# Fitting a two-helix minibinder to a DUF2441 protein

The target is a DUF2441 domain-containing protein from Phocaeicola, possibly just one domain of it.

Target sequence: MNIKEKTVFHICRHKELANILKEGEIFYTDRFTLEPYHKDGKNQKEISAERARIKVDPNLPIRTKSMHICLEKDLEKWKNKLITANHKWYRIFKLSATGKVFWADSYEYDGGNYAKYWQGCDPNSEEARIEGLFQGEYQILETIEKKG

The site includes a helix bearing Glu16, Leu17 and Ile20, a strand from Glu25 to Tyr28, and a loop from Asp30 to Lys39. Another helix, from Asn43 to Arg51, and the loop residues Thr64 and Lys65 also contribute.

Our binder has 64 residues and meets this site with two helices.

Starting sequence: MSRRERRRRHRLRVRNGIQFQIFYVRYFLREVREGNLSPEEIVAQFRDLVENLVDIVRLIFFDR

Predicted complex (target, then binder):
């Protein structure tokens, strides 16, 4: 679905990557993440999710080629998921995003229910922890939270 | 969309692709140096870096 200048959020735990993301600057999503390839099972989840994507609809966005964003209402849930007491460094960016987004319930991803994950989810759902797979243009509006 | 705006967006995409590719290469080399990746992970991440580089090359020469 299409969005234009929509306020969304991104949590970044990589100092060097976050240092690229300067306030006021405009960026385009052509990134992937290296984290899914760890032996601790993250690689298996991404492999299974990608297989399910192809079966459900190969036109759905590839997770590793998308920027993962969230809405303000989901921000606290995402902080609790992504930032533990052992994380010594992070930034949370507020963005203005223009492009295409696929909204899904990340609880379904965590539970291994990839076909249901790829059905998408109403971004207004209060029960879900909504994530957006975003492809497009974004502007860094501000850094709303930081550690380190 | 205007021709000027298309050229601006193209330049931004190229710049951003290069910036992020430099980060991904540095991150990969650090993870290898620190022993954080299995041989299978090294191969998989190297493949992803090559694919990303190919995407950047396509953007520079074939996408407008």
């Amino acid at each position: 679905m299409n969005i234009k200048e929509k306020t969304v959020f991104h949590i970044c735990r990589h100092k060097e990557l976050a240092n690229i993301l300067k306030e006021g600057e405009i960026f385009y999503t052509d990134r992937f993440t290296l984290e899914p390839y760890h032996k601790d099972g993250k690689n298996q989840k991404e492999i299974s999710a990608e297989r399910a994507r192809i079966k459900v609809d190969p036109n759905l966005p590839i997770r590793t080629k998308s920027m993962h964003i969230c809405l303000e209402k989901d921000l606290e849930k995402w902080k609790n998921k992504l930032i533990t007491a052992n994380h010594k460094w992070y930034r949370i960016f507020k963005l203005s995003a223009t492009g295409k987004v696929f909204w899904a319930d990340s609880y379904e991803y965590d539970g291994g229910n990839y076909a249901k994950y790829w059905q998408g989810c109403d971004p207004n759902s209060e029960e879900a922890r909504i994530e957006g797979l975003f492809q497009g243009e974004y502007q860094i509006l501000e850094t709303i939270e930081k550690k380190g | 969309m205007s021709r000027r705006e298309r050229r601006r967006r193209h330049r931004l995409r190229v710049r951003n692709g290069i910036q992020f590719q430099i980060f991904y290469v540095r991150y990969f080399l650090r993870e290898v140096r620190e022993g954080n990746l299995s041989p299978e992970e090294i191969v998989a991440q190297f493949r992803d870096l090559v694919e990303n580089l190919v995407d950047i090359v396509r953007l520079i020469f074939f996408d407008r």

All structures and outcomes here are model predictions, untested by experiment. Every mutation is in the binder, and each candidate is made from and compared with the baseline, the best design so far.

## Both helices against the site

The binder's Gln19 rests against the target's Ile20. If Q19N were made, would binding suffer? No, it is predicted to hold steady, and the baseline stays. The shorter amide still reaches Ile20. The binder shifts and picks up contacts with the target's Thr33 and Pro36, without evident benefit.

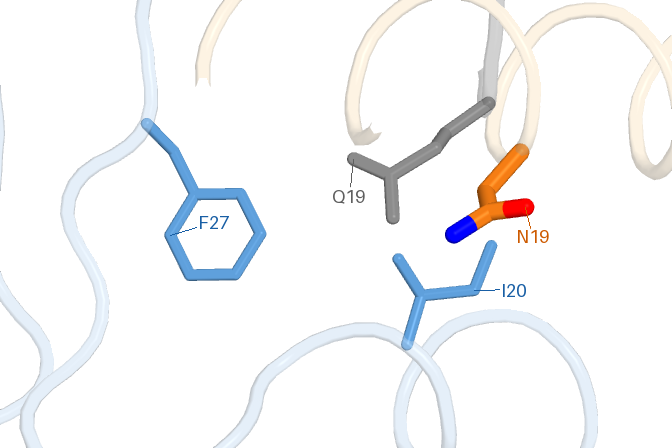
Q19N beside the target's Ile20 and Phe27, with the old side chain gray, the new one orange and target residues blue. Here and below, any dashes link polar atoms that lie close in one sampled model; only those that persist from model to model count as bonds in the text.

The binder's Asn16 lies on the target's Phe27, Tyr24 grazes Arg31, Phe32 and Leu34, and Ala44 touches Tyr37. Is N16Q/Y24F/A44F enhancing, neutral or detrimental for affinity? Enhancing, by prediction, and all three mutations enter the baseline.

As the binder resettles, the longer Gln16 hydrogen-bonds to the target's Glu25 and the backbone of Ile26 and Tyr28. Phe24, with no hydroxyl to accommodate, packs against Phe32, Thr33 and Leu34, while Phe44 spreads over Glu46, Ile47 and Glu50. Better reach and more buried surface are plausible reasons, but we cannot apportion the credit.

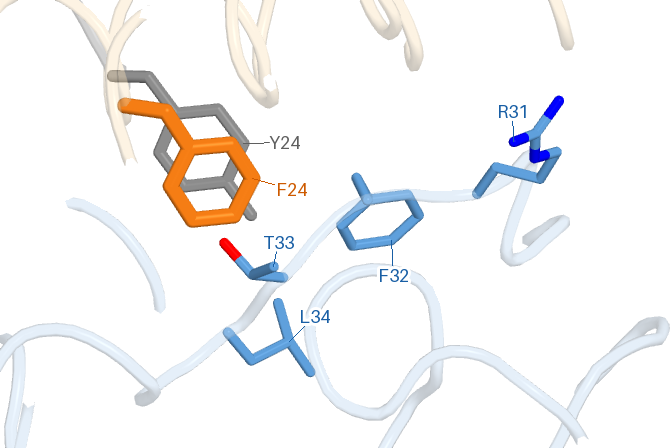
Y24F with the target's Arg31, Phe32, Thr33 and Leu34.

The binder's Phe23 covers the target's His14, Glu16 and Leu17. Gln45 touches Tyr37 and hydrogen-bonds to Asn43, while Glu51 skims Lys65. Is F23I/Q45D/E51D favourable or unfavourable? Neither; it looks neutral in the model and is set aside. Ile23 exchanges the target's His14 for Ile20, Asp45 hydrogen-bonds to His38 and Asn43, and Asp51 remains marginal. The binder's Phe20 loses some packing, so gains and losses may cancel.

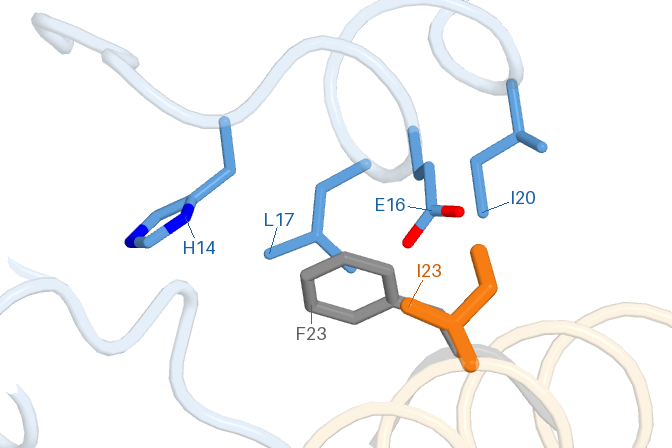
F23I with the target's His14, Glu16, Leu17 and Ile20.

## The second helix and the target's loops

The binder's Asp48 hydrogen-bonds to the target's Thr64, and Glu51 only brushes Lys65. Does D48L/E51D improve recognition? No, predicted recognition is about the same, so the baseline stands. Leu48 packs on the target's Tyr37 and Thr64, and Asp51 forms a salt bridge with Lys65. These contacts may simply compensate for the lost hydrogen bond.

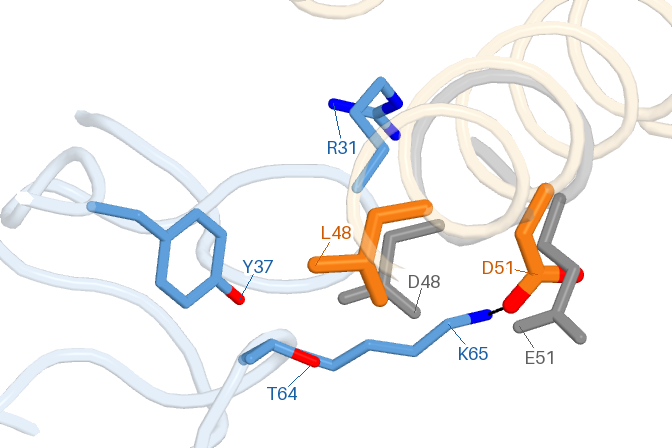
D48L/E51D with the target's Arg31, Tyr37, Thr64 and Lys65.

The binder's Phe44 spans the target's Glu46, Ile47 and Glu50, while Gln45 contacts Tyr37 and Asn43. Is F44H/Q45E likely to hurt the interaction? Yes, the model says so, and the pair is dropped. His44 reaches only Ile47, and Glu45 keeps Tyr37 but loses the hydrogen bond to Asn43. A smaller, more polar ring probably covers this helix less well, though either mutation could be responsible.

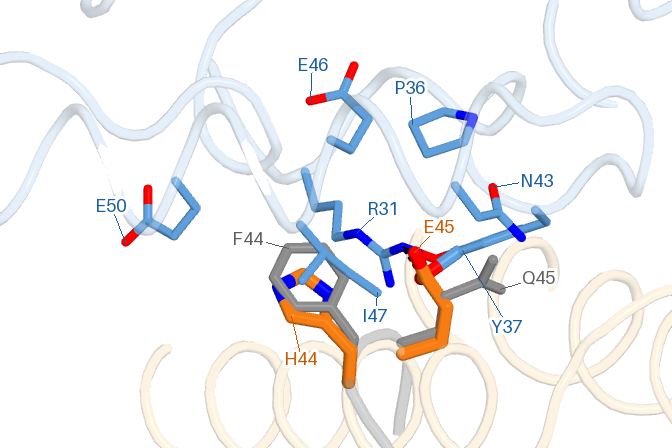
F44H/Q45E near the target's Tyr37, Asn43, Glu46, Ile47 and Glu50.

The binder's Arg13 lies on the target's Tyr28 and pairs with Asp30. Phe24 contacts Phe32, Thr33 and Leu34, and Asp55 touches Arg31. Will R13W/F24L/D55Q let the binder engage more strongly? No, less strongly by prediction, and we keep the baseline. Trp13 packs on the target's Tyr28 and Arg31 but cannot form the salt bridge. Leu24 contacts Thr33, Glu35 and Pro36, and Gln55 touches Arg31 and Phe32. The missing charge pair and the rearranged loop packing are both suspects.

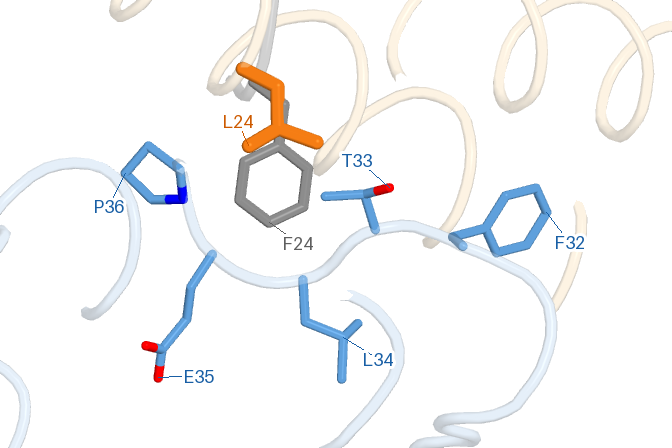
F24L with the target's loop from Phe32 to Pro36.

The binder's Glu41 touches the target's Asn43 and hydrogen-bonds to the backbone of Gln44. If E41K were made, would binding suffer? Yes, it is predicted to, and Glu41 stays. Lysine touches both residues but loses the hydrogen bond, and the neighbouring Glu40 loses its salt bridge to the target's Arg51. Glutamate can accept a bond from a backbone NH and lysine cannot, which may explain the preference.

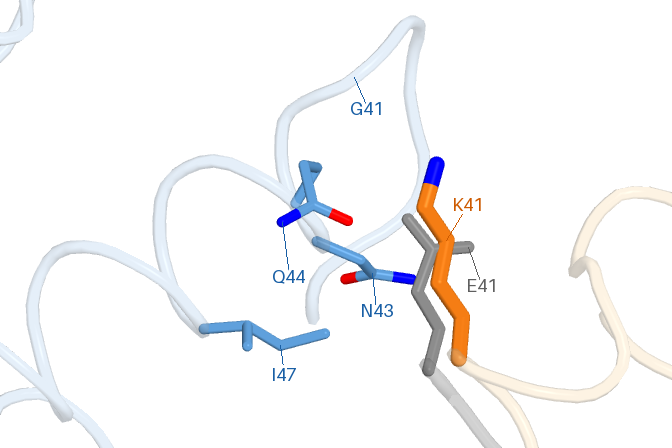
E41K with the target's Gly41, Asn43, Gln44 and Ile47.

## The first helix, the hydrophobic patch and the strand

The binder's Phe20 sits among the target's Leu17, Ile20, Leu21, Phe27 and Phe32. How would you classify F20Y: enhancing, neutral or detrimental? Detrimental to computed affinity, so it is discarded. Tyr20 hydrogen-bonds to the target's Tyr138 and touches Leu34, but loses Leu21, Phe27 and Phe32. Accommodating the hydroxyl seems to cost more hydrophobic packing than the new bond repays.

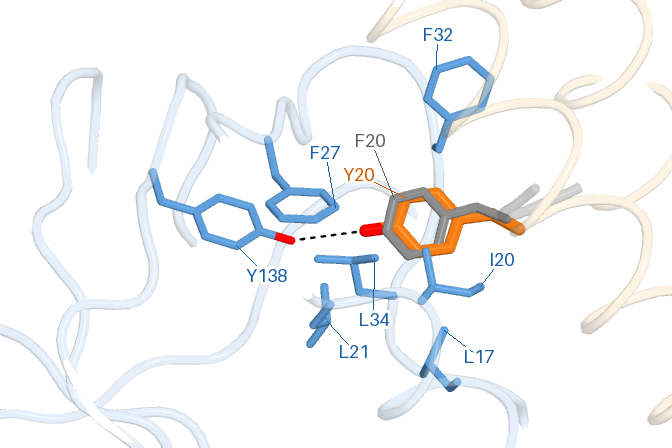
F20Y among the target's Leu17, Ile20, Leu21, Phe27, Phe32, Leu34 and Tyr138.

The binder's Arg13 contacts the target's Tyr28 and Asp30, and Asp48 hydrogen-bonds to Thr64. Would you call R13F/D48Y favourable or unfavourable? The prediction is unfavourable, and neither is kept. Phe13 retains the target's Tyr28 without the salt bridge, while Tyr48 touches Thr64 and hydrogen-bonds to Thr33. Again a ring fails to reproduce arginine's charge pairing, although the added bulk at 48 could also matter.

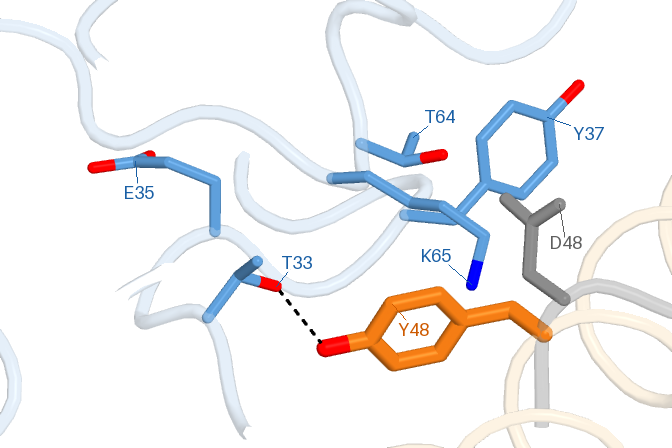
D48Y with the target's Thr33, Glu35, Tyr37, Thr64 and Lys65.

The binder's Arg9 grazes the target's Tyr28, Leu12 rests on Glu25, and Arg13 engages Tyr28 and Asp30. Does R9N/L12H/R13W improve recognition? No, modelled recognition worsens sharply, and the baseline is unchanged. Asn9 finds no lasting partner, His12 adds a hydrogen bond to the target's Ile26 backbone, and Trp13 keeps only Tyr28. Removing two positive charges near acidic target residues may contribute, but the contacts do not fully explain so large a drop.

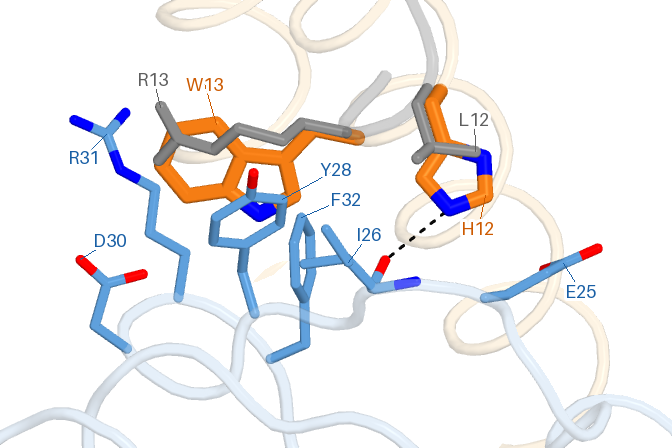
L12H and R13W beside the target's Glu25, Ile26, Tyr28 and Asp30.

The binder's Gln21 has no steady contact with the target, while Phe23 covers the target's His14, Glu16 and Leu17. Could you tell me whether Q21H/F23I is likely to hurt the interaction? No, it is predicted to help, and this becomes the baseline.

Ile23 packs on the target's Glu16, Leu17 and Ile20, and the binder's Tyr27 gains Leu17. His21 has no steady contact either. F23I appeared earlier in a neutral candidate, so either His21 helps indirectly or the earlier companions masked a benefit. The contacts cannot settle which.

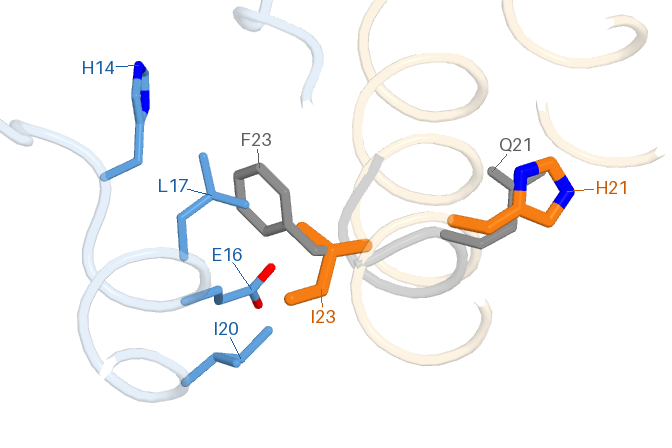
F23I/Q21H, with the target's His14, Glu16, Leu17 and Ile20.

## Along the second helix and back to the patch

The binder's Asp55 now touches the target's Phe32 and forms a salt bridge with Lys65. Will D55N let the binder engage more strongly? Yes, more strongly in the model, and the mutation is carried forward.

Asn55 gives up the salt bridge, packs on the target's Arg31 and hydrogen-bonds to its backbone. The binder's Phe44 and Asp48 both gain contact with the target's Tyr37. An amide can donate a hydrogen bond where a carboxylate cannot, and this may seat the helix better. Gln55 appeared only alongside other mutations, so it offers no clean comparison.

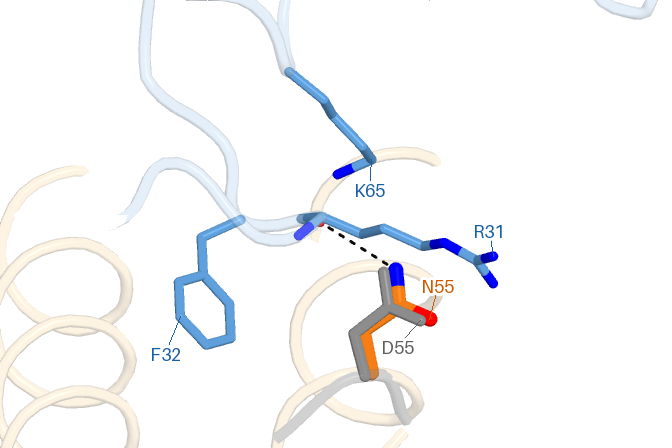
D55N with the target's Arg31, Phe32 and Lys65.

The binder's Glu40 touches the target's Ile47 and pairs with Arg51, while Phe44 covers Tyr37, Glu46, Ile47 and Glu50. If E40F/F44R were made, would binding suffer? Yes, severely by prediction, so we keep the baseline. Phe40 retains Ile47 without the salt bridge. Arg44 leaves the target's helix, despite its glutamates, and merely brushes Thr64. The whole binder shifts, suggesting that this end has lost its anchorage.

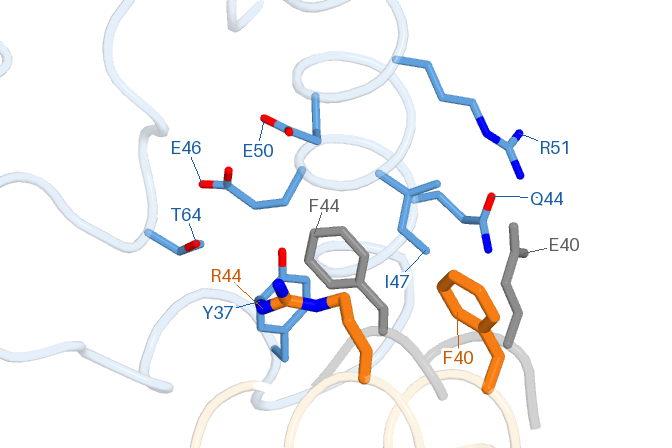
E40F/F44R with the target's Tyr37, Glu46, Ile47, Glu50, Arg51 and Thr64.

The binder's Phe20 now packs on the target's Leu17, Ile20 and Leu34. Phe44 bridges Tyr37 and the helix around Ile47, and Leu49 grazes Thr33. Is F20L/F44Y/L49E enhancing, neutral or detrimental? Strongly detrimental to predicted affinity, and it is dropped. Leu20 touches only the target's Arg31, and Tyr44 only Ile47. Glu49 gains a salt bridge with Arg31, which apparently cannot make up for thinner packing at two sites.

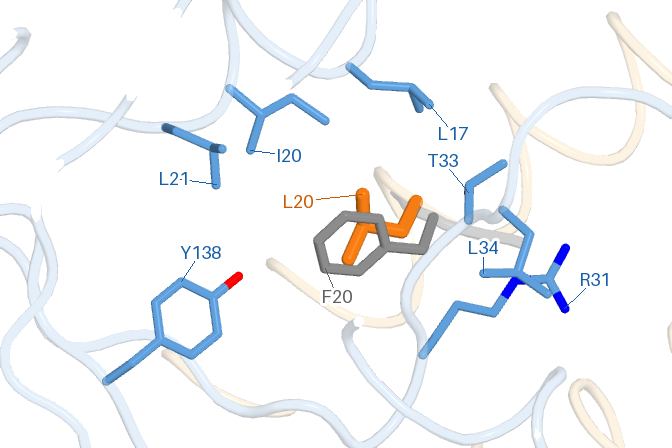
F20L with the target's Leu17, Ile20, Leu21, Arg31 and Leu34.

The binder's Asn52 lies against the target's Phe32 and Thr33 and hydrogen-bonds to the Thr33 backbone, while Phe20 contacts Leu17, Ile20 and Leu34. Is F20L/N52V favourable or unfavourable? Very unfavourable in the model, and neither is adopted. Leu20 reaches only Ile20. Val52 packs on Phe32 and Leu34 but cannot replace the hydrogen bond, and the binder's Asp48 and Asn55 lose bonds too. An underfilled patch and a loosened polar network could both contribute.

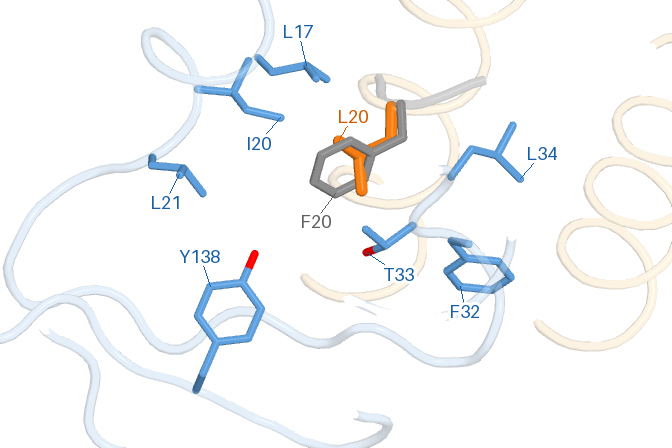
F20L with the target's Leu17, Ile20, Leu21, Phe32 and Leu34.

The binder's Arg13 engages the target's Tyr28 and Asp30, Glu41 touches Asn43 and Ile47, and Phe44 covers Tyr37, Glu46, Ile47 and Glu50. Does R13Q/E41G/F44L improve recognition? No, it is predicted to worsen greatly, and the baseline remains. Gln13 reduces the salt bridge to a hydrogen bond, Gly41 scarcely reaches the target, and Leu44 holds only Ile47. Glycine may also destabilise the helix, so there are several possible causes.

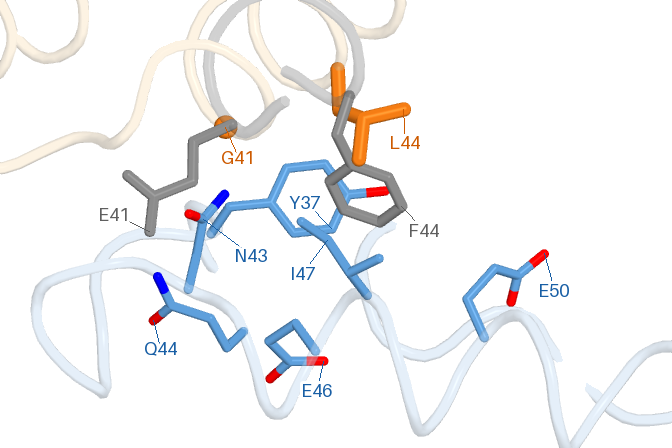
E41G/F44L with the target's Tyr37, Asn43, Glu46, Ile47 and Glu50.

The binder's Asp48 now hydrogen-bonds to the target's Thr33, Tyr37 and Thr64, and holds Lys65 through both a salt bridge and a backbone hydrogen bond. Is D48E likely to hurt the interaction? Yes, the predicted loss is large, and Asp48 stays.

Glu48 keeps Thr64 and the salt bridge but loses Thr33, Tyr37 and the backbone bond. The charge is identical, so the extra methylene probably spoils the geometry. Leucine was tolerated here alongside E51D, but in an earlier baseline where this network had not formed.

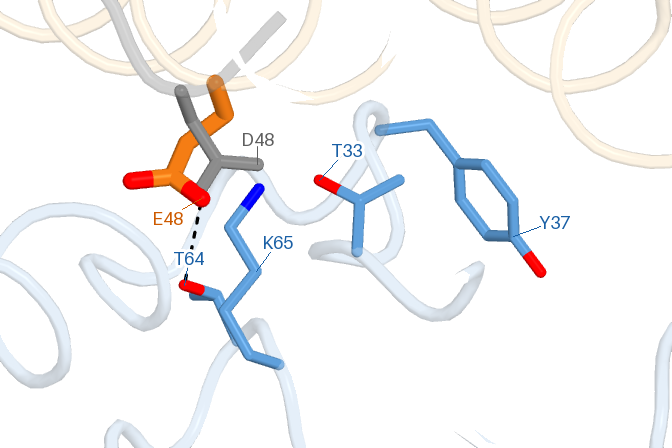
D48E with the target's Thr33, Tyr37, Thr64 and Lys65.

## The assembled interface

The best design carries N16Q/Q21H/F23I/Y24F/A44F/D55N. It is predicted to bind far better than the starting design, and its interface is modelled with confidence.

Final sequence: MSRRERRRRHRLRVRQGIQFHIIFVRYFLREVREGNLSPEEIVFQFRDLVENLVNIVRLIFFDR

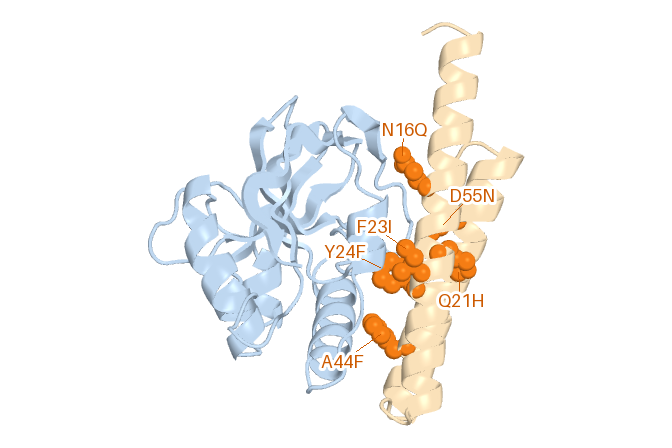
The final complex, with the target pale blue, the binder pale orange and side chains that differ from the start as orange spheres.

What does this target want from a binder? On the first helix, the predictions favour a hydrophobic cluster of Phe20, Ile23 and Phe24 against the target's Leu17, Ile20 and Leu34. Beside it, Gln16 supplies hydrogen bonds to the target's strand backbone, and Arg13 combines packing on Tyr28 with a salt bridge to Asp30.

On the second helix, they favour Phe44 across the target's Tyr37 and Ile47, with acidic residues at binder positions 40 and 41. Short polar side chains follow: Asp48 linking the target's two loops, and Asn52 and Asn55 bonding to the backbone of Thr33 and Arg31.

The clearest things to avoid, each isolated by a single mutation, are a hydroxyl on Phe20, lysine at 41 and a longer acid at 48. Every candidate that replaced Arg13 or Phe44, or shrank Phe20, also fared worse, though always with other mutations present. Across these predictions, an added hydrogen bond or salt bridge seldom pays when it costs packing or a network already in place.